# Substitutions in a minibinder against translation initiation factor 1A

Target, translation initiation factor 1A: MPEEEPIRVRLPEGKQVLGIVEELLGASRFRVSCKDGHTRICRIPGKFRKRANISVGDIVLVEPWDVESEEKGDILWIYTKTHANWLRQKGYI

Starting minibinder: ESIYEEIRAAMEENGMLPDNGYSAPRSPVIARFYRRGLYTADEIVDIMDEIYDAVDAAEEAAEEANQ

Folding the sequences together gives this model.
Amino acid sequence: MPEEEPIRVRLPEGKQVLGIVEELLGASRFRVSCKDGHTRICRIPGKFRKRANISVGDIVLVEPWDVESEEKGDILWIYTKTHANWLRQKGYI
Amino acid sequence: ESIYEEIRAAMEENGMLPDNGYSAPRSPVIARFYRRGLYTADEIVDIMDEIYDAVDAAEEAAEEANQ
């Protein structure tokens, strides 16, 4: 229910899923436990991958690839702790 | 033309270059070249990352040349 000041949190669209970073694998690759039950090796596309600060336990937005979709995906967004807490409170993760 | 040039052209066609921070997914480009059966998905993505890096380097060099 939106009220005085709703938090604007990016939500999954289409095939996107939320996930929790389980392990940093190096070379901008990450093992992510996704809400759909699959664990994926994910990459960060574009120049964002050089500036991203991802830690184990972070909540991320994942878009599975069209191929190998149960094993591979792209990290499209990294939630702040505040937005991650909101997601948990609302039951999205 | 080389696979690198083909992938770069496809990335430009899909609005992925220059990388301007919007979340256009790259997955359709991965699938397009994967279906040729000559490259793994990881190899295609490695090439896409090289292309991103080359575009970044060219932009940075152009900015420094303008001082």
């Amino acid at each position: 229910m939106p009220e005085e000041e709703p938090i604007r949190v990016r939500l999954p669209e289409g095939k996107q899923v939320l996930g929790i970073v389980e392990e940093l694998l190096g070379a901008s690759r990450f093992r992510v436990s996704c809400k759909d039950g699959h664990t994926r090796i994910c990459r960060i596309p574009g120049k964002f991958r050089k500036r991203a600060n991802i830690s184990v336990g972070d909540i991320v937005l994942v878009e599975p690839w069209d191929v190998e979709s149960e094993e591979k995906g792209d990290i499209l967004w990294i939630y702040t702790k505040t937005h991650a807490n909101w997601l948990r409170q609302k039951g999205y993760i | 033309e080389s696979i690198y040039e083909e992938i770069r052209a496809a990335m430009e066609e899909n609005g992925m270059l220059p990388d301007n921070g919007y979340s256009a997914p790259r997955s359709p480009v991965i699938a397009r070249f994967y279906r040729r059966g000559l490259y793994t998905a990881d190899e295609i993505v490695d090439i896409m990352d090289e292309i991103y890096d080359a575009v970044d380097a060219a932009e940075e060099a152009a900015e420094e040349a303008n001082q």

All structures and outcomes described here were predicted by computation, and none was measured experimentally.

## The binder's loop and charged contacts

The first mutant, S23V with Y52F, left predicted binding essentially unchanged, so the starting design remained the incumbent. In the binder's loop, valine gave up the hydrogen bond from Ser23 to target Arg10. On helix 3, phenylalanine lay against target Gly46 as tyrosine had, suggesting that neither hydroxyl contributed much.

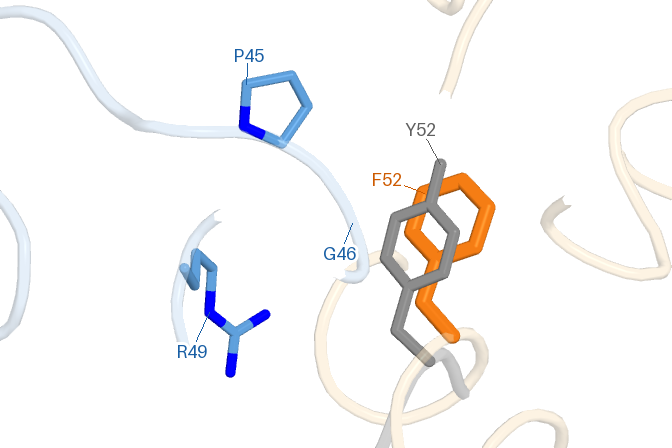
Y52F beside target Pro45, Gly46 and Arg49, with the old side chain gray, the new one orange and target residues blue. Only one of the repeated predictions is pictured each time, with dashes for its possible hydrogen bonds; the discussion ignores those that don't recur across predictions.

Combining S23D with R26L gave a poorer predicted binder. Arg26, on binder helix 2, had rested against target Pro45 and formed a salt bridge with target Asp74, which leucine cannot reproduce. The mutant could not be placed reliably, so this explanation remained an inference.

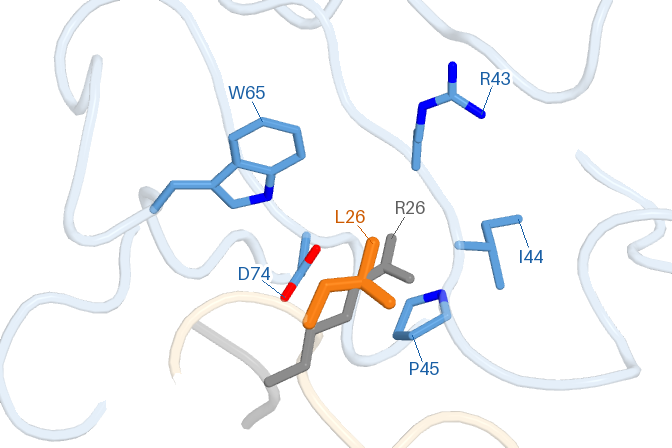
R26L near target Arg43, Pro45, Trp65 and Asp74.

Together, R26W, Y34I and D49W were computed to be strongly unfavorable. Binder Arg26 had paired with target Asp74, binder Tyr34 had touched target Val67, and binder Asp49 had bridged target Arg43 and Arg49. No dependable complex emerged, perhaps because bulky, neutral rings replaced charges that complemented the target.

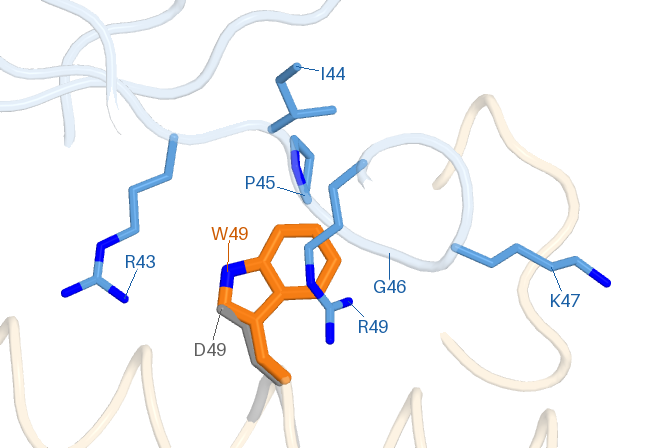
D49W overlaid on the incumbent's pose, near target Arg43, Gly46 and Arg49.

With D19I, A41F and E59K, computed binding went down sharply. The binder's loop residue Asp19 and helix 3 residue Glu59 had both engaged target Lys47, while its Ala41 sat against target Trp65. Repulsion between lysines or crowding by phenylalanine was plausible, but the mutant's placement was too uncertain to tell.

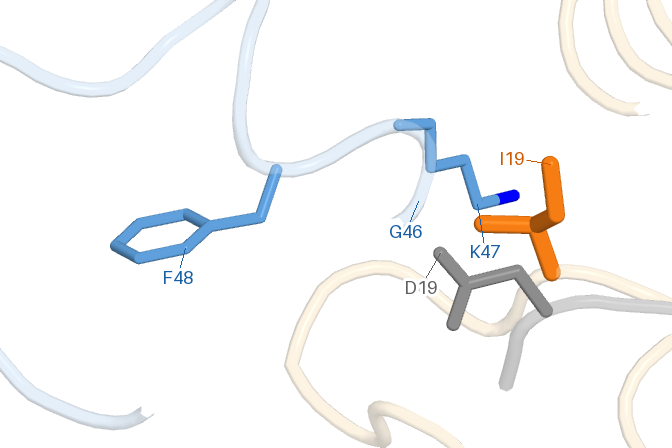
D19I overlaid on the incumbent's pose, beside target Gly46, Lys47 and Phe48.

The S23D and D53Q mutant was computed to be neutral. Binder residue 23 lost its hydrogen bond to target Arg10, and residue 53 traded salt bridges with target Arg49 and Lys50 for a glancing contact. Binder Asp49 also stopped packing against target Arg49. These contacts appeared dispensable here, and the tolerance of S23D pointed to R26L as the likelier problem in their earlier pairing.

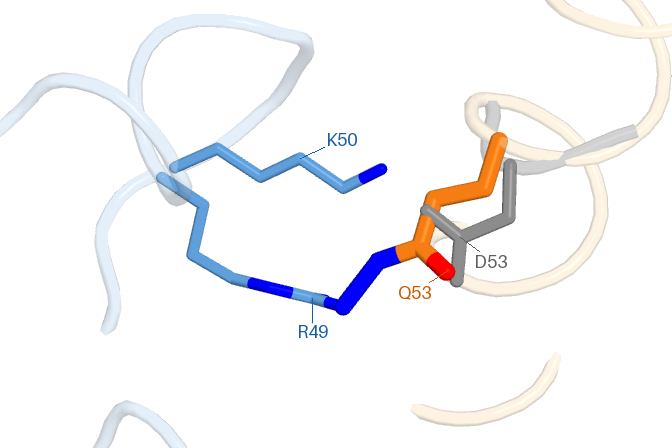
D53Q beside target Arg49 and Lys50.

R26E, D49W and Y52F made a far poorer predicted binder, with no trustworthy bound arrangement. Glutamate presumably brought negative charge toward target Asp74, while tryptophan removed the acid that had paired with target Arg43 and Arg49. Y52F, next to target Gly46, had already been tolerated and was less suspect.

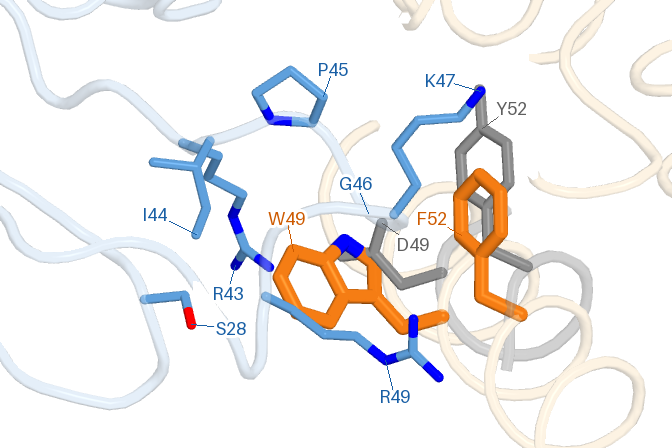
D49W and Y52F near target Arg43, Gly46 and Arg49.

## Around target Trp65 and the basic patch

A41S with Y52S was predicted to boost binding, and this mutant became the incumbent. On binder helix 3, Ser41 kept alanine's contact with target Trp65 and added hydrogen bonds to target Glu68 and Lys72. Binder Tyr34 gained packing against target Glu68, whereas binder Ser52 no longer reached target Gly46. A small hydroxyl-bearing side chain seemed to suit the polar rim of Trp65, although neither substitution was tested alone.

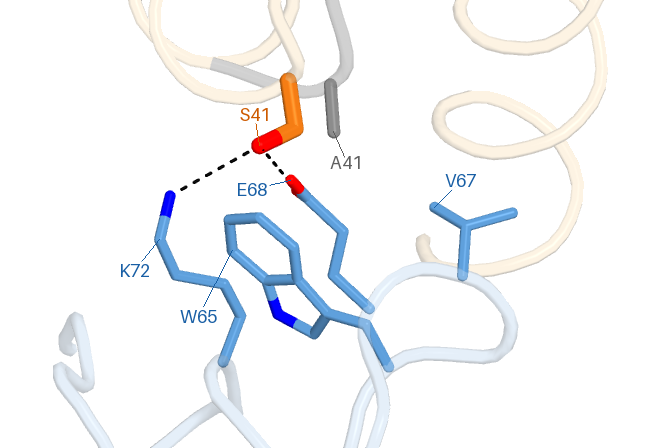
A41S among target Trp65, Val67, Glu68 and Lys72.

On this background, S27A with D49S was computed to be unfavorable. On binder helix 2, Ala27 still touched target Asp66 but offered nothing in place of serine's hydrogen bonds. The binder's Ser49 only grazed target Arg49, where aspartate had provided packing, a backbone hydrogen bond and a salt bridge. Either loss could have contributed.

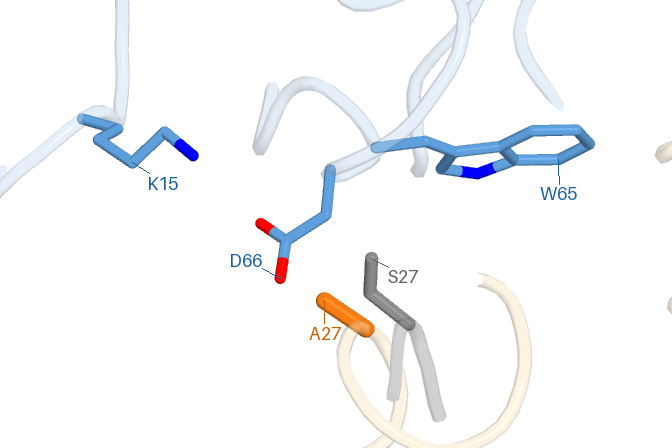
S27A near target Lys15, Trp65 and Asp66.

Y34E, D42W and D49Q were predicted to diminish binding greatly, and the binder's position could not be resolved. Its Tyr34 had contacted target Val67 and Glu68, where glutamate risked repulsion. The other substitutions removed the binder acids facing target Arg43 and Lys72 (Asp42) and target Arg49 (Asp49).

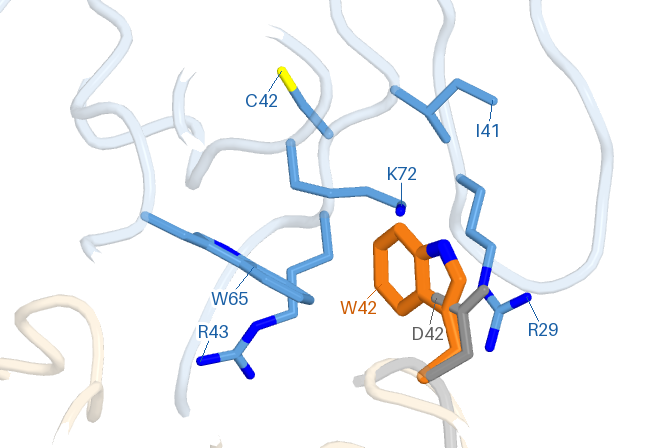
D42W near target Arg43, Trp65 and Lys72.

After S23A and D56E, computed binding stayed about level, and neither was retained. Binder residue 23 had no lasting contact before or after. On helix 3, the longer glutamate settled against target Lys47, which aspartate had only brushed, but this brought no evident benefit.

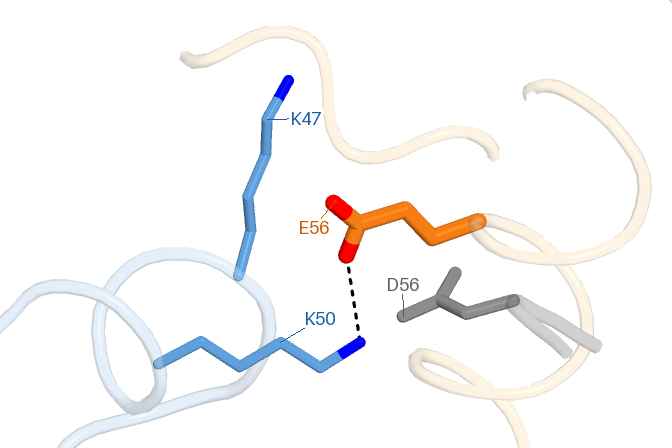
D56E beside target Lys47 and Lys50.

The mutant carrying S41P and D49E was a poorer predicted binder. Proline touched target Trp65, Val67 and Glu68 but lacked serine's hydrogen bonds, and the salt bridge from binder residue 49 moved from target Arg49 to Arg43. Target Glu68 also lost its packing with binder Tyr34 and came close to the like-charged binder Asp42, suggesting a disturbed polar network.

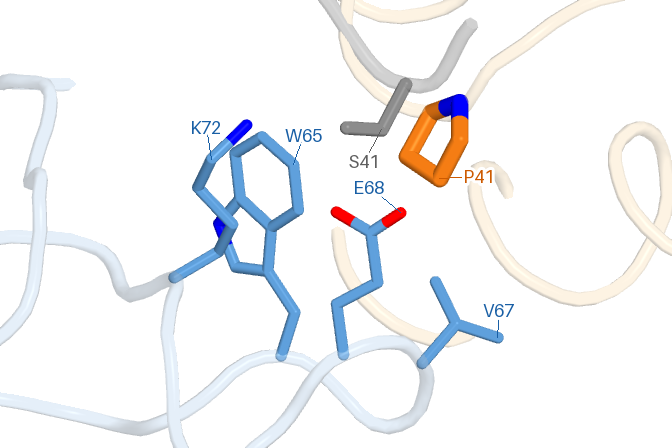
S41P among target Trp65, Val67, Glu68 and Lys72.

I30V, D42S and V45L sent computed binding steeply down. Binder Ile30 and Val45 had both leaned on target Trp65, and binder Asp42 had paired with target Arg43 and Lys72. Reshaping that hydrophobic contact while removing a neighboring charge may have spoiled the fit, though no reliable complex was available to confirm it.

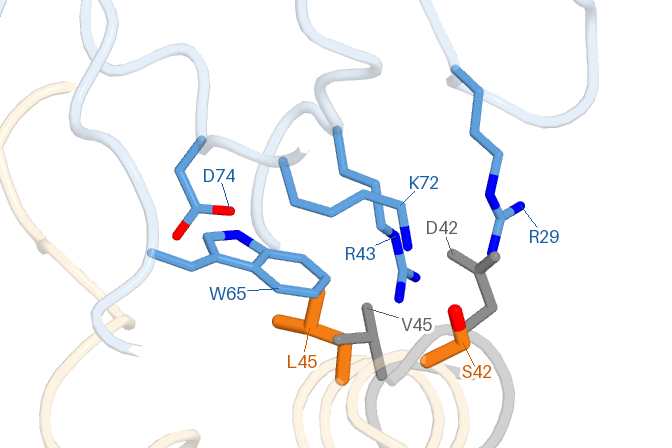
V45L and D42S near target Arg43, Trp65 and Lys72.

The combination of S27F, S41Y and D53Q was computed to be highly unfavorable and left the binding geometry uncertain. Large aromatic rings replaced the serines that had hydrogen-bonded to target Asp66, Glu68 and Lys72. These were likelier causes than D53Q, whose loss of salt bridges to target Arg49 and Lys50 had been tolerated before.

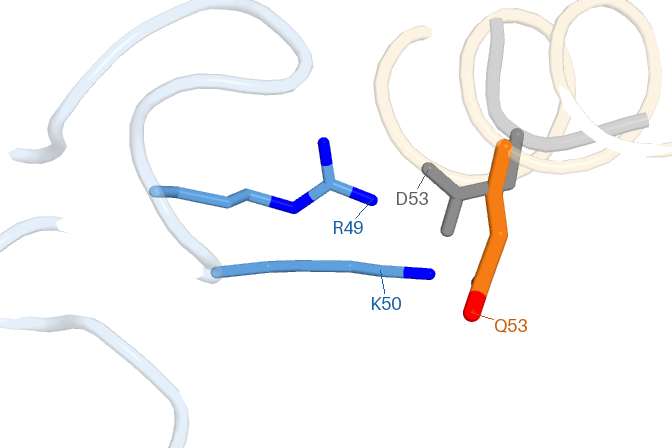
D53Q overlaid on the incumbent's pose, beside target Arg49 and Lys50.

## Binder helix 2 and its neighbors

S27K, D49N and D56E produced a much better predicted binder, and all three were carried forward. Binder Lys27 stretched across target Glu63, Trp65 and Asp66, forming salt bridges with both acids, where serine had reached only Asp66. Binder Glu56 met target Lys47 and paired with target Lys50, while binder Asn49 stayed against target Arg49 without a salt bridge.

In the binder's loop, Ser23 gained a hydrogen bond to target Asp74 and Asp19 lost one to the backbone of target Lys47. Since D56E had appeared in a neutral mutant, the wider reach at position 27 was a plausible but unisolated cause.

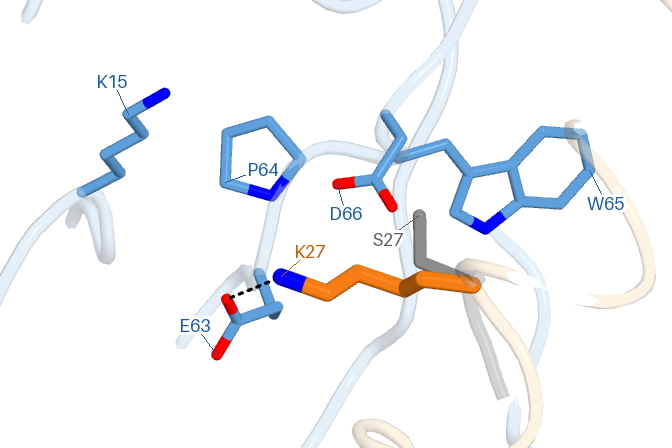
S27K near target Glu63, Trp65 and Asp66.

Against the new incumbent, I30V with S41G was predicted to diminish binding severely. Valine still touched target Trp65, but glycine scarcely did and lost the hydrogen bonds to target Glu68 and Lys72. Packing also lapsed between binder Lys27 and target Trp65, and between binder Glu56 and target Lys47. Glycine's flexibility may have loosened helix 3, although I30V could have shared responsibility.

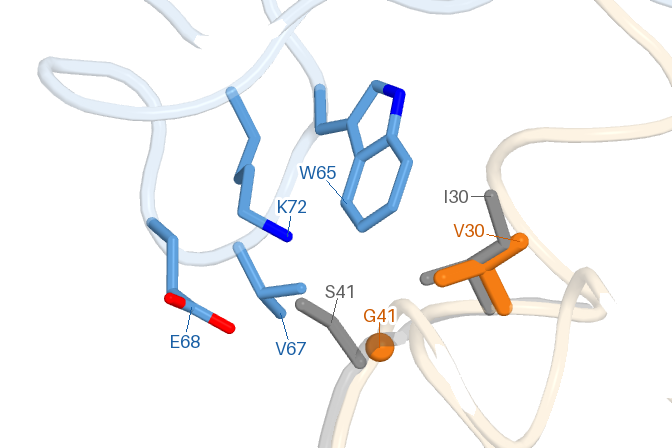
S41G and I30V around target Trp65, Val67, Glu68 and Lys72.

Computed binding went far down with R26V, A31F and E56Q. Valine lost arginine's hold on target Pro45 and Asp74, and glutamine lost the salt bridge to target Lys50. Phenylalanine covered target Trp65, Asp66 and Val67, a patch alanine had hardly reached, but the binder shifted, and its Lys27 stopped packing against target Glu63 and paired with Asp74. The new contacts apparently did not offset the losses.

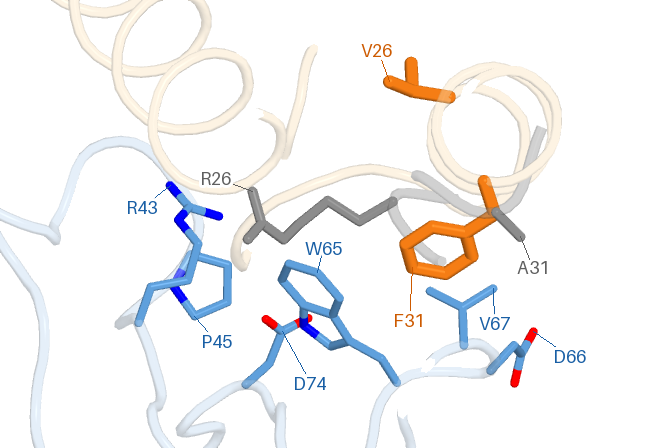
A31F and R26V near target Pro45, Trp65, Asp66, Val67 and Asp74.

K27I with N49D was computed to be favorable and supplied the next incumbent. Isoleucine kept lysine's packing against target Glu63, Trp65 and Asp66 without its salt bridges, suggesting that coverage mattered more than charge there. The restored binder Asp49 formed salt bridges with target Arg43 and Arg49, which may have driven the gain, though the two effects were not separated.

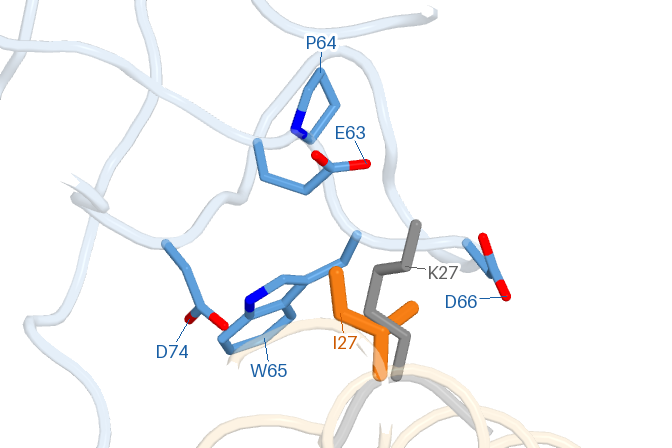
K27I beside target Glu63, Trp65 and Asp66.

Introducing D19W and A31H gave a much poorer predicted binder. Both positions had made only marginal contact, whereas tryptophan now lay against target Pro45 and Gly46, and histidine against target Asp66 and Val67. Binder Tyr22 also reached target Trp77. However, target Asp74 lost its hydrogen bond from binder Ser23 and its packing with binder Ser23 and Arg26, so the added bulk may have displaced more useful contacts.

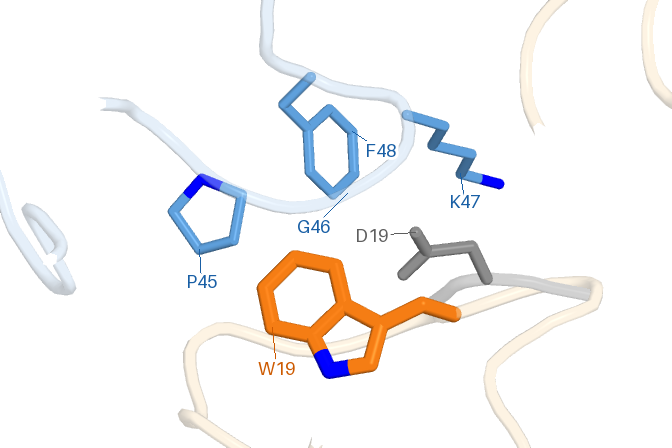
D19W near target Pro45, Gly46, Lys47 and Phe48.

## The whole interface

The best design carried S27I, A41S, Y52S and D56E and was a far better predicted binder than the starting design, with a confidently modelled interface.

Final sequence: ESIYEEIRAAMEENGMLPDNGYSAPRIPVIARFYRRGLYTSDEIVDIMDEISDAVEAAEEAAEEANQ

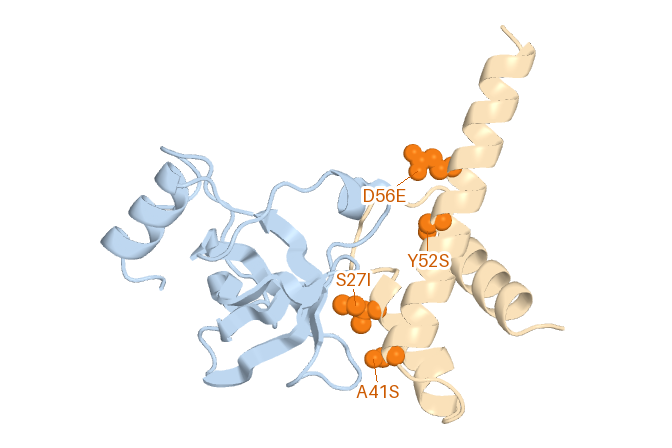
The final complex, with the target pale blue, the binder pale orange and side chains that differ from the start as orange spheres.

The predictions favored a binder that surrounded target Trp65 with the aliphatic side chains Ile27, Ile30 and Val45, while its Tyr34 covered target Val67 and Glu68. At binder position 41 they favored serine, which touched Trp65 and hydrogen-bonded to target Glu68 and Lys72. Around this core they favored complementary charges: binder Arg26 against target Asp74, and binder Asp42, Asp46 and Asp49 facing the target's Arg43, Arg49 and Lys72. Lysine at binder position 27 and asparagine at 49 were also accommodated, and positions 23, 52 and 53 appeared more forgiving.

The predictions disfavored mutants that replaced binder Arg26 or Asp42, shortened Ile30, put glycine, proline or an aromatic residue at 41, or placed bulky side chains at 19, 31 or 49, even when new contacts formed. Because every mutant combined substitutions, these preferences for individual positions remained inferences.